Student: The target is a COMM domain-containing protein from Microctonus, possibly a single domain of it: MEMSKINFLLDKDEIRDLLNDFFYSCINEICGCKGPTYQQFIKIGWNEDEYNDIRTLICNLFTNPTLLYLDKTKLPQEFLEFSENIQVQMFDCLKEKQKYLVNALMKKYSQKNIQTLIDFDWRLKVILGSSEVASLREPLLQLDLRVMENEAENIVDLELNKNELDHLIKVLEAAI
The starting binder is an 80-residue minibinder: SSSLGINAYQLQFFLGFLTAAEESDDPEERRENLELAREALEFIEASVERNGGGDNPKGRRFVEALREELEEAEAEEAAQ

A model of the two together, with the target as the first chain:
Amino acid sequence: MEMSKINFLLDKDEIRDLLNDFFYSCINEICGCKGPTYQQFIKIGWNEDEYNDIRTLICNLFTNPTLLYLDKTKLPQEFLEFSENIQVQMFDCLKEKQKYLVNALMKKYSQKNIQTLIDFDWRLKVILGSSEVASLREPLLQLDLRVMENEAENIVDLELNKNELDHLIKVLEAAI
Amino acid sequence: SSSLGINAYQLQFFLGFLTAAEESDDPEERRENLELAREALEFIEASVERNGGGDNPKGRRFVEALREELEEAEAEEAAQ
Repeated sequence: MEMSKINFLLDKDEIRDLLNDFFYSCINEICGCKGPTYQQFIKIGWNEDEYNDIRTLICNLFTNPTLLYLDKTKLPQEFLEFSENIQVQMFDCLKEKQKYLVNALMKKYSQKNIQTLIDFDWRLKVILGSSEVASLREPLLQLDLRVMENEAENIVDLELNKNELDHLIKVLEAAI
Repeated sequence: SSSLGINAYQLQFFLGFLTAAEESDDPEERRENLELAREALEFIEASVERNGGGDNPKGRRFVEALREELEEAEAEEAAQ
């Protein structure tokens, strides 16, 4: 579903309060409580396929760790593609519920044998922004971590800025 | 050399909140982010115990180093 269509459906004054209720319902679903239904939010003006696509998009976005830091300088591109009015609504909902969301995700990741580090075998990659204008994004560093999940090895890629990486390196050096 | 018991996403949250606290000029934001970093560390510590990392000295030292990083940041904030 294209973002221009999503922004057209959702960026309307007459449904602003209803959209807030929808965002809170998505947060409730992530936290293990009753989530939204199509019928509850039919007055937003979407069909059931649009509802399902948008609910999935929002739930995925609201579980993104980079968004949940609530740092306006580090907002993910997927969030920035929403209209400014919708961004403000989402950010306000997330700010109110940040602790509940983070706690729920931390509990999910606490399940035994989910993506635990095997070793400090890591590779540093520098990810440069666009080759277009001089106005580039700050370089991202990609760290590949070996993890164990269900007796199988896998790779988890973390994207870190320089300060996050400096902390991790300091910890790694102290652990050796 | 078995698993360290440390969950990768819990570690990501810890690093992100710790860094967000260091980068903030707002004392309330710093305090809130340090609280979230501490919560993440507590989950990391529990995950290490549950996944057998308590028997792995490397995993224990890793978690101790994470705790030292957080305690240093908390002490710096208290001195402000």
Where does it sit?

Tutor: Its N-terminal loop runs along the target strand around L117. Binder helices 1 and 2 meet the target helix bearing V102, M106 and Y109, while helices 1 and 3 face the one bearing H167 and V171. All structures and effects on binding here come from prediction, not laboratory measurement.

Student: What does L4I+N7Q+F62D do?

Tutor: Predicted binding is weaker, so the starting sequence remains the working design. Binder L4 pairs its backbone with target L117, and N7 hydrogen-bonds to the backbone of target Y109 and I114; their replacements only graze the surface. In helix 3, aspartate gives up F62's packing against a hydrophobic target patch including L168, V171 and L172. Any of these losses could contribute.

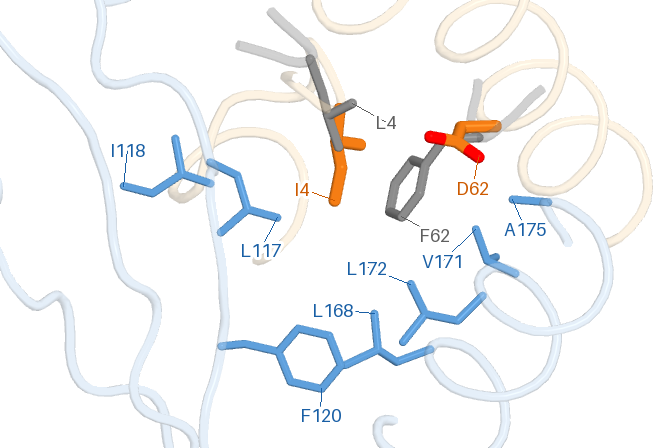
F62D and L4I near target L117, F120 and V171, with old side chains gray, new ones orange and target residues blue. Throughout, dashed lines are the polar contacts of just the one model drawn; the text counts only contacts that most of the models share.

Student: And A8L?

Tutor: It is computed to be favorable and becomes the working design. Near the start of helix 1, alanine offers only a backbone hydrogen bond to target Q115. Leucine keeps that bond and reaches target L117, L145, V147 and V156, probably filling hydrophobic space that a methyl group leaves open.

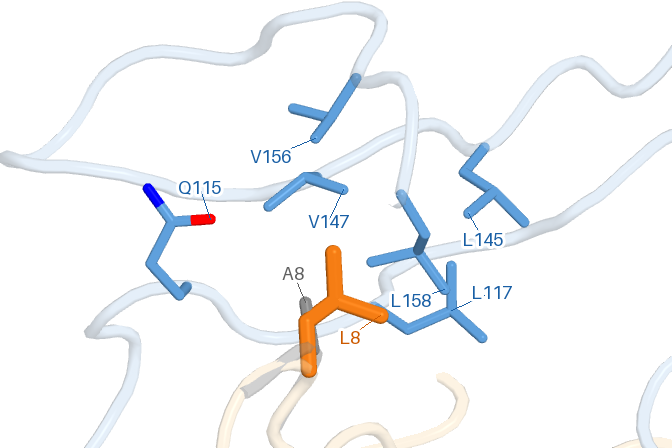
A8L among target Q115, L117, L145, V147 and V156.

Student: How does Q10K+F17L+R61Q compare?

Tutor: Predicted affinity decreases sharply. In helix 1, K10 lacks glutamine's hydrogen bonds to target S110 and the M106 backbone, and L17 scarcely reaches target Y69 and V102, where phenylalanine rests. In helix 3, Q61 loses arginine's bonds to the target's C-terminal backbone. No single loss can be assigned the blame.

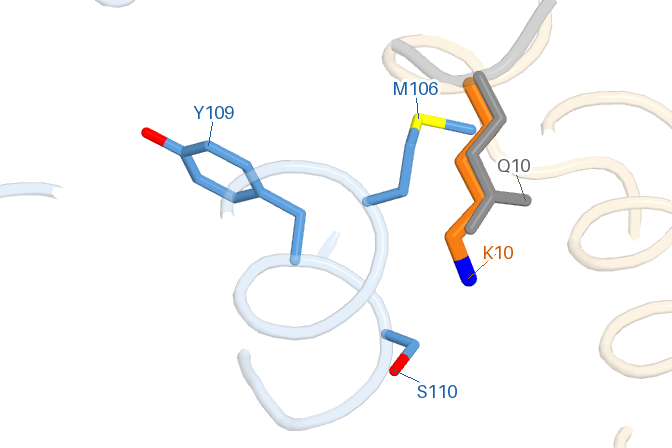
Q10K beside target M106, Y109 and S110.

Student: What about S3Q, in the N-terminal loop?

Tutor: Predicted binding is essentially unchanged, and S3 stays. Serine's hydrogen bond to the backbone of target L117 gives way to glutamine lying against target I118, apparently an even trade.

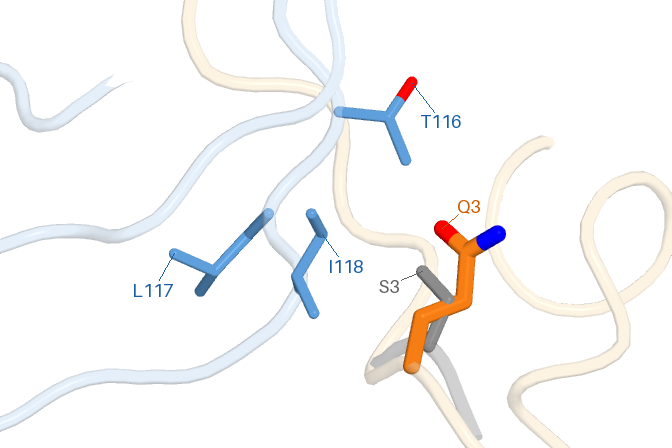
S3Q beside target T116, L117 and I118.

Student: What happens with F43L+K58M+E69R?

Tutor: The calculation strongly disfavors it. L43 in helix 2 still meets target M106 and K107. In helix 3, however, M58 cannot form lysine's salt bridge to target D119, and R69 loses glutamate's hydrogen bond to target H167 while bringing positive charge near target K170. The polar losses are plausible causes, though neither is isolated.

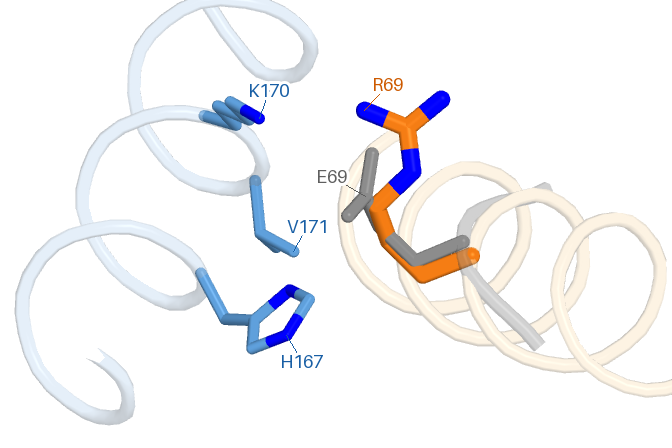
E69R near target H167, K170 and V171.

Student: And Y9L+F17M+F43W?

Tutor: This design scores far below the working design. L9 and W43 retain their predecessors' contacts and add target P65 and S110, respectively. But M17 loses target V102, binder L8 slips from target L117 and V147, and binder Q10 loses its backbone partner at target M106. Disturbing established contacts may outweigh adding new ones.

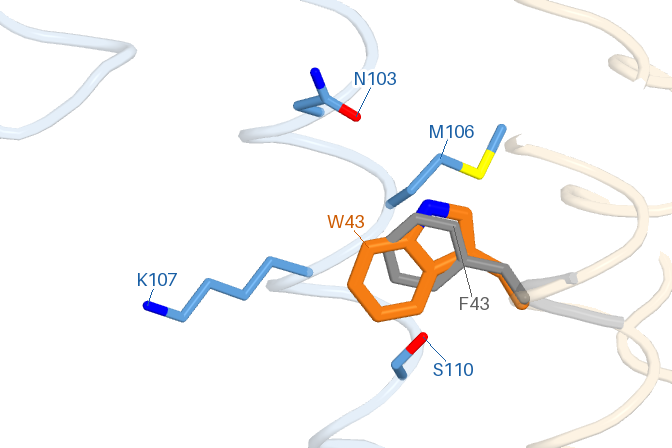
F43W beside target M106, K107 and S110.

Student: What of Y9W+L15I+F17Y, all in helix 1?

Tutor: Predicted binding is much weaker. W9 adds a hydrogen bond to target Q115, Y17 adds one to the backbone of target L68, and I15 adds contact with target H167. These gains do not explain the result. Binder L8 again loses target L117 and V147, which might reflect a less snug fit of the helix.

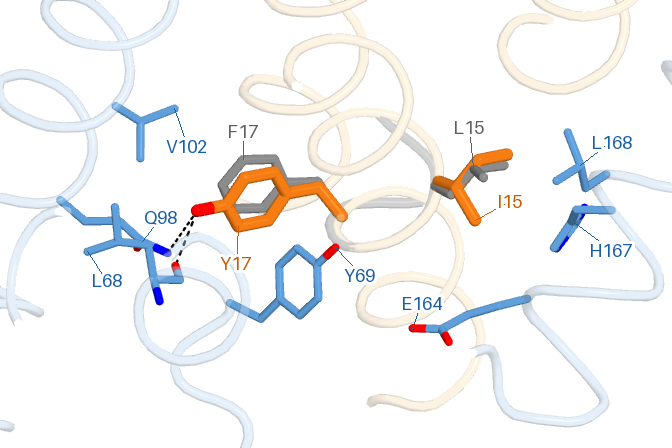
F17Y and L15I with target L68, Y69, V102, H167 and L168.

Student: How does G16W+E35Y+R50Q fare?

Tutor: It is computed to be unfavorable. In helix 2, Y35 leans on target K99, and Q50 preserves arginine's bond to the target S110 backbone. Replacing glycine in helix 1, W16 presses against target T66, Y69 and E164, while binder Q12 loses target P65 and Y69, and F13 loses target L105. The bulky ring may displace its neighbors.

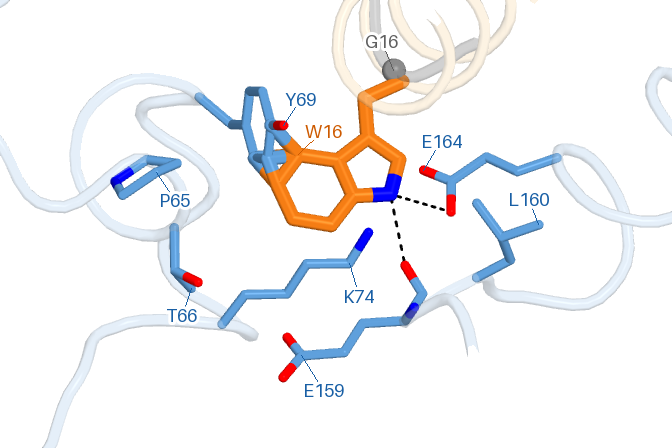
G16W among target T66, Y69 and E164.

Student: What does L4M+Y9K+E69R give?

Tutor: Predicted affinity increases, making this the working design. Flexible M4 covers target L117 through F120, as leucine does. K9 keeps tyrosine's contact with target Y109 and adds Q115, and binder F62 gains target L168. R69 again loses the bond to target H167, so that loss can be tolerated in this combination. Which substitution supplies the gain is unresolved.

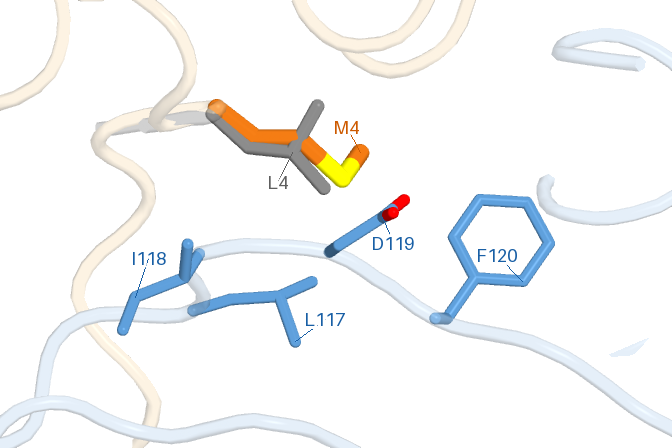
L4M along target L117, I118, D119 and F120.

Student: And N7P?

Tutor: The calculation disfavors it. Just before helix 1, asparagine hydrogen-bonds to the backbone of target Y109 and I114. Proline has no hydrogen-bond donor and only brushes target Q115 and T116, while binder N51 loses its bond to target N113. The short amide side chain seems to anchor this junction.

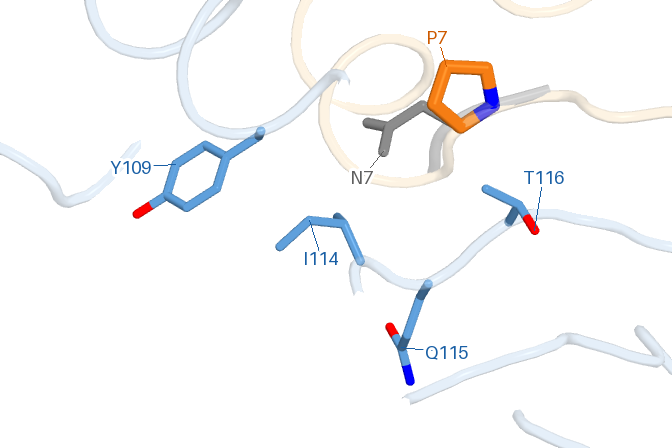
N7P near target Y109, I114, Q115 and T116.

Student: What about T19V?

Tutor: It scores level with the working design and is not kept. Valine has nearly threonine's shape and sits against the same target residues, N163 and E164. The hydroxyl at this helix 1 position appears dispensable in this design.

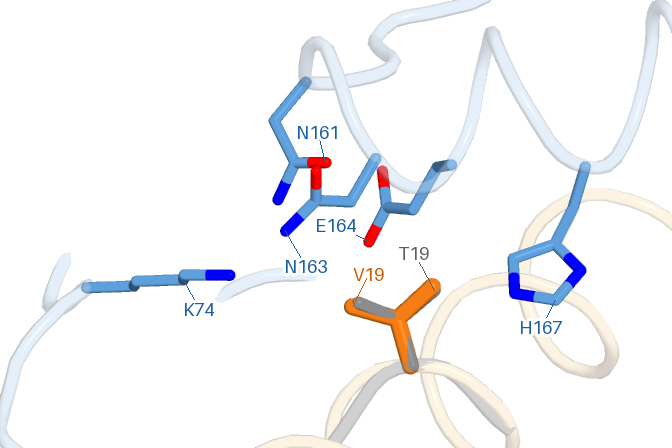
T19V beside target N163 and E164.

Student: How does Q12R+L15E+R50E turn out?

Tutor: Predicted affinity hardly moves, so the working design stands. R12 adds a hydrogen bond to target T66, and binder L8 regains target Q115 and L117. Meanwhile E15 abandons leucine's packing around target L160 and L168, and E50 loses arginine's hold on target S110. Gains may offset losses, or those contacts may matter little.

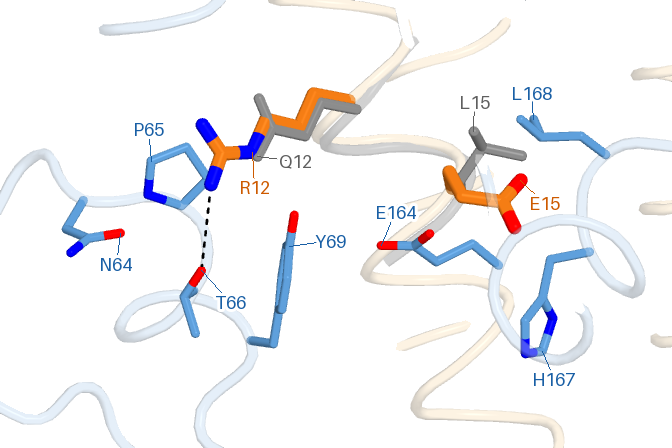
Q12R and L15E with target P65, T66, H167 and L168.

Student: What happens with S3P+A20S+R69E?

Tutor: Predicted binding is stronger, and all three substitutions enter the working design. P3 rests on target I118, as serine does. Where alanine has no stable contact, S20 in helix 1 hydrogen-bonds to target D71 and K74, and binder G16 and T19 also engage that lysine. Restored E69 bonds to target H167 and forms a salt bridge with target K170. Both polar clusters plausibly help, but their shares are unknown.

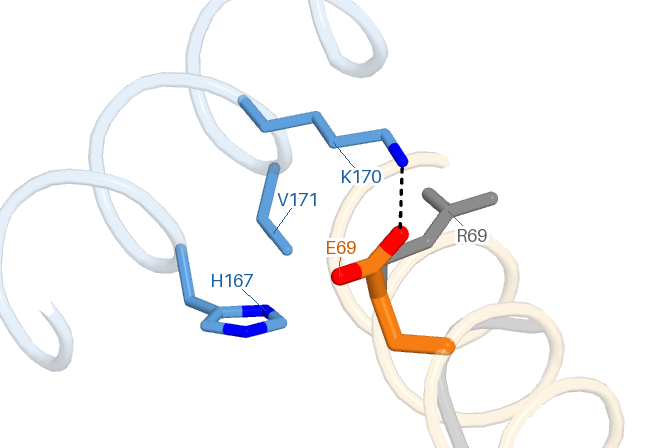
R69E beside target H167, K170 and V171.

Student: And K9E+G16E+E69L?

Tutor: It is computed to be strongly unfavorable. E9 loses target Q115. E16 forms a salt bridge with target K74 but also approaches the like charge of target D71. L69 touches target H167 and L168, yet cannot make glutamate's polar bonds. The binder's N-terminal loop also loses backbone pairing, so several causes are possible.

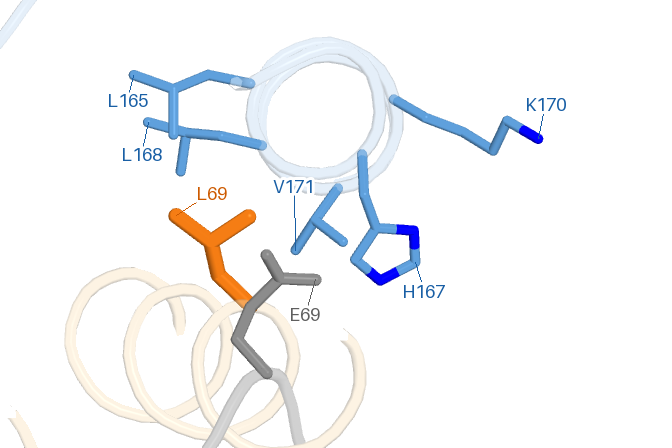
E69L near target H167, L168 and K170.

Student: What does F62D do alone?

Tutor: The calculation is roughly indifferent, and F62 stays. Aspartate retains target V171 but loses L168, L172 and A175. The binder's N-terminal loop shifts, with S2 and M4 pairing with target L117 and Q115, which may compensate. So the ring looks less essential than its contacts suggest, and F62D need not explain the decline with L4I+N7Q+F62D.

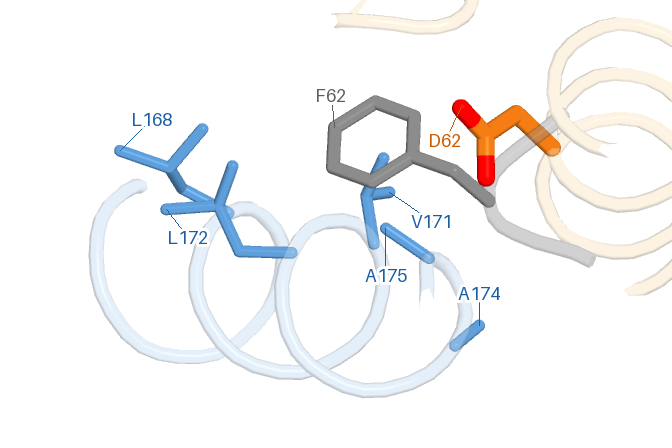
F62D facing target L168, V171, L172 and A175.

Student: How about N7M+L36F+F43L?

Tutor: Predicted affinity decreases greatly. M7 touches target S110 but lacks asparagine's bonds to the target backbone, and binder M4 loses its pairing with target I118. In helix 2, F36 adds target K99 and V102, while L43 trades target K107 for S110. The lost anchor fits the N7P result, although F43L also recurs from another disfavored design.

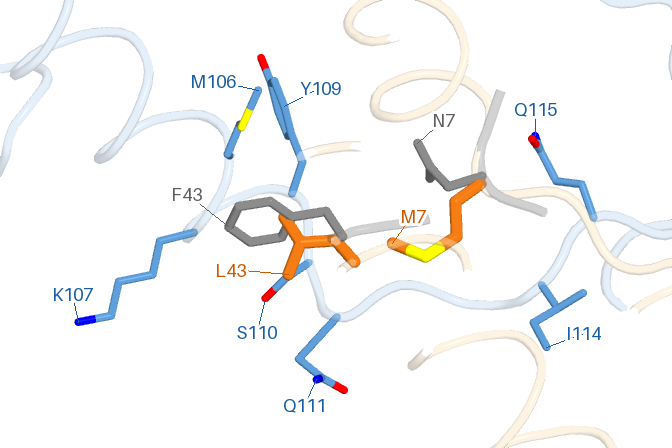
N7M and F43L with target M106, K107, Y109, S110 and I114.

Student: And F13A?

Tutor: This design scores below the working design. From helix 1, phenylalanine reaches into a hydrophobic hollow lined by target P65, L68, V102, L105 and M106. Alanine touches only target Y69 and M106, presumably leaving much of that hollow empty.

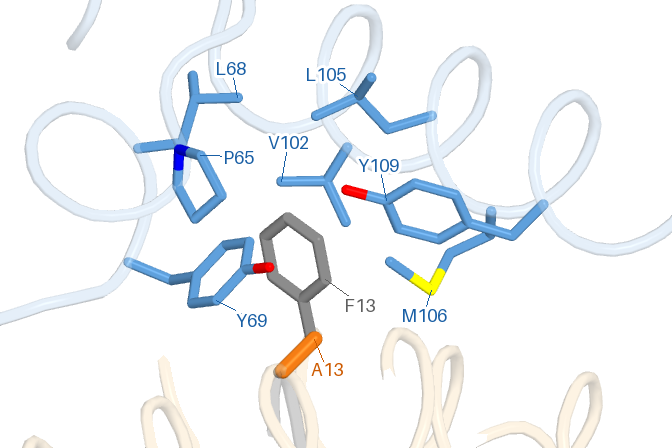
F13A among target P65, L68, V102, L105 and M106.

Student: Which design is best overall?

Tutor: The one carrying S3P+L4M+A8L+Y9K+A20S, with position 69 back at glutamate. Its predicted binding is much stronger than the starting binder's, and its interface is modelled with confidence: SSPMGINLKQLQFFLGFLTSAEESDDPEERRENLELAREALEFIEASVERNGGGDNPKGRRFVEALREELEEAEAEEAAQ

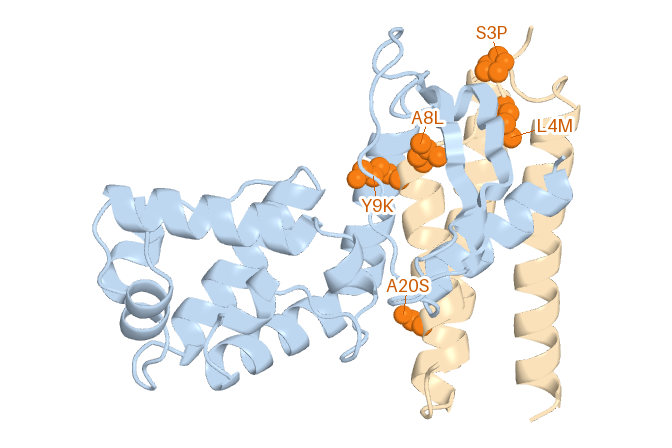
The final complex, with the target pale blue, the binder pale orange and side chains that differ from the start as orange spheres.

Student: So what does this target want from a binder?

Tutor: Single substitutions give the clearest guidance. The predictions favor leucine at binder position 8, against target V147 and V156; a large hydrophobic ring at 13, near target L68 and L105; and asparagine at 7, bonded to the target backbone.

Combined substitutions give softer evidence. They favor an N-terminal loop paired with the target strand, with methionine at binder position 4, plus lysine at 9, serine at 20 toward target D71 and K74, and glutamate at 69 toward target H167 and K170. They also support keeping binder Q10, F17, F43, K58 and R61, which are only replaced in disfavored combinations. Binder positions 3, 19 and 62 tolerate the single substitutions tried.

The predictions argue against removing the amide at binder position 7, shrinking 13 to alanine and, less certainly, enlarging G16. They also caution against adding contacts at the expense of those that seat helix 1 and the N-terminal loop.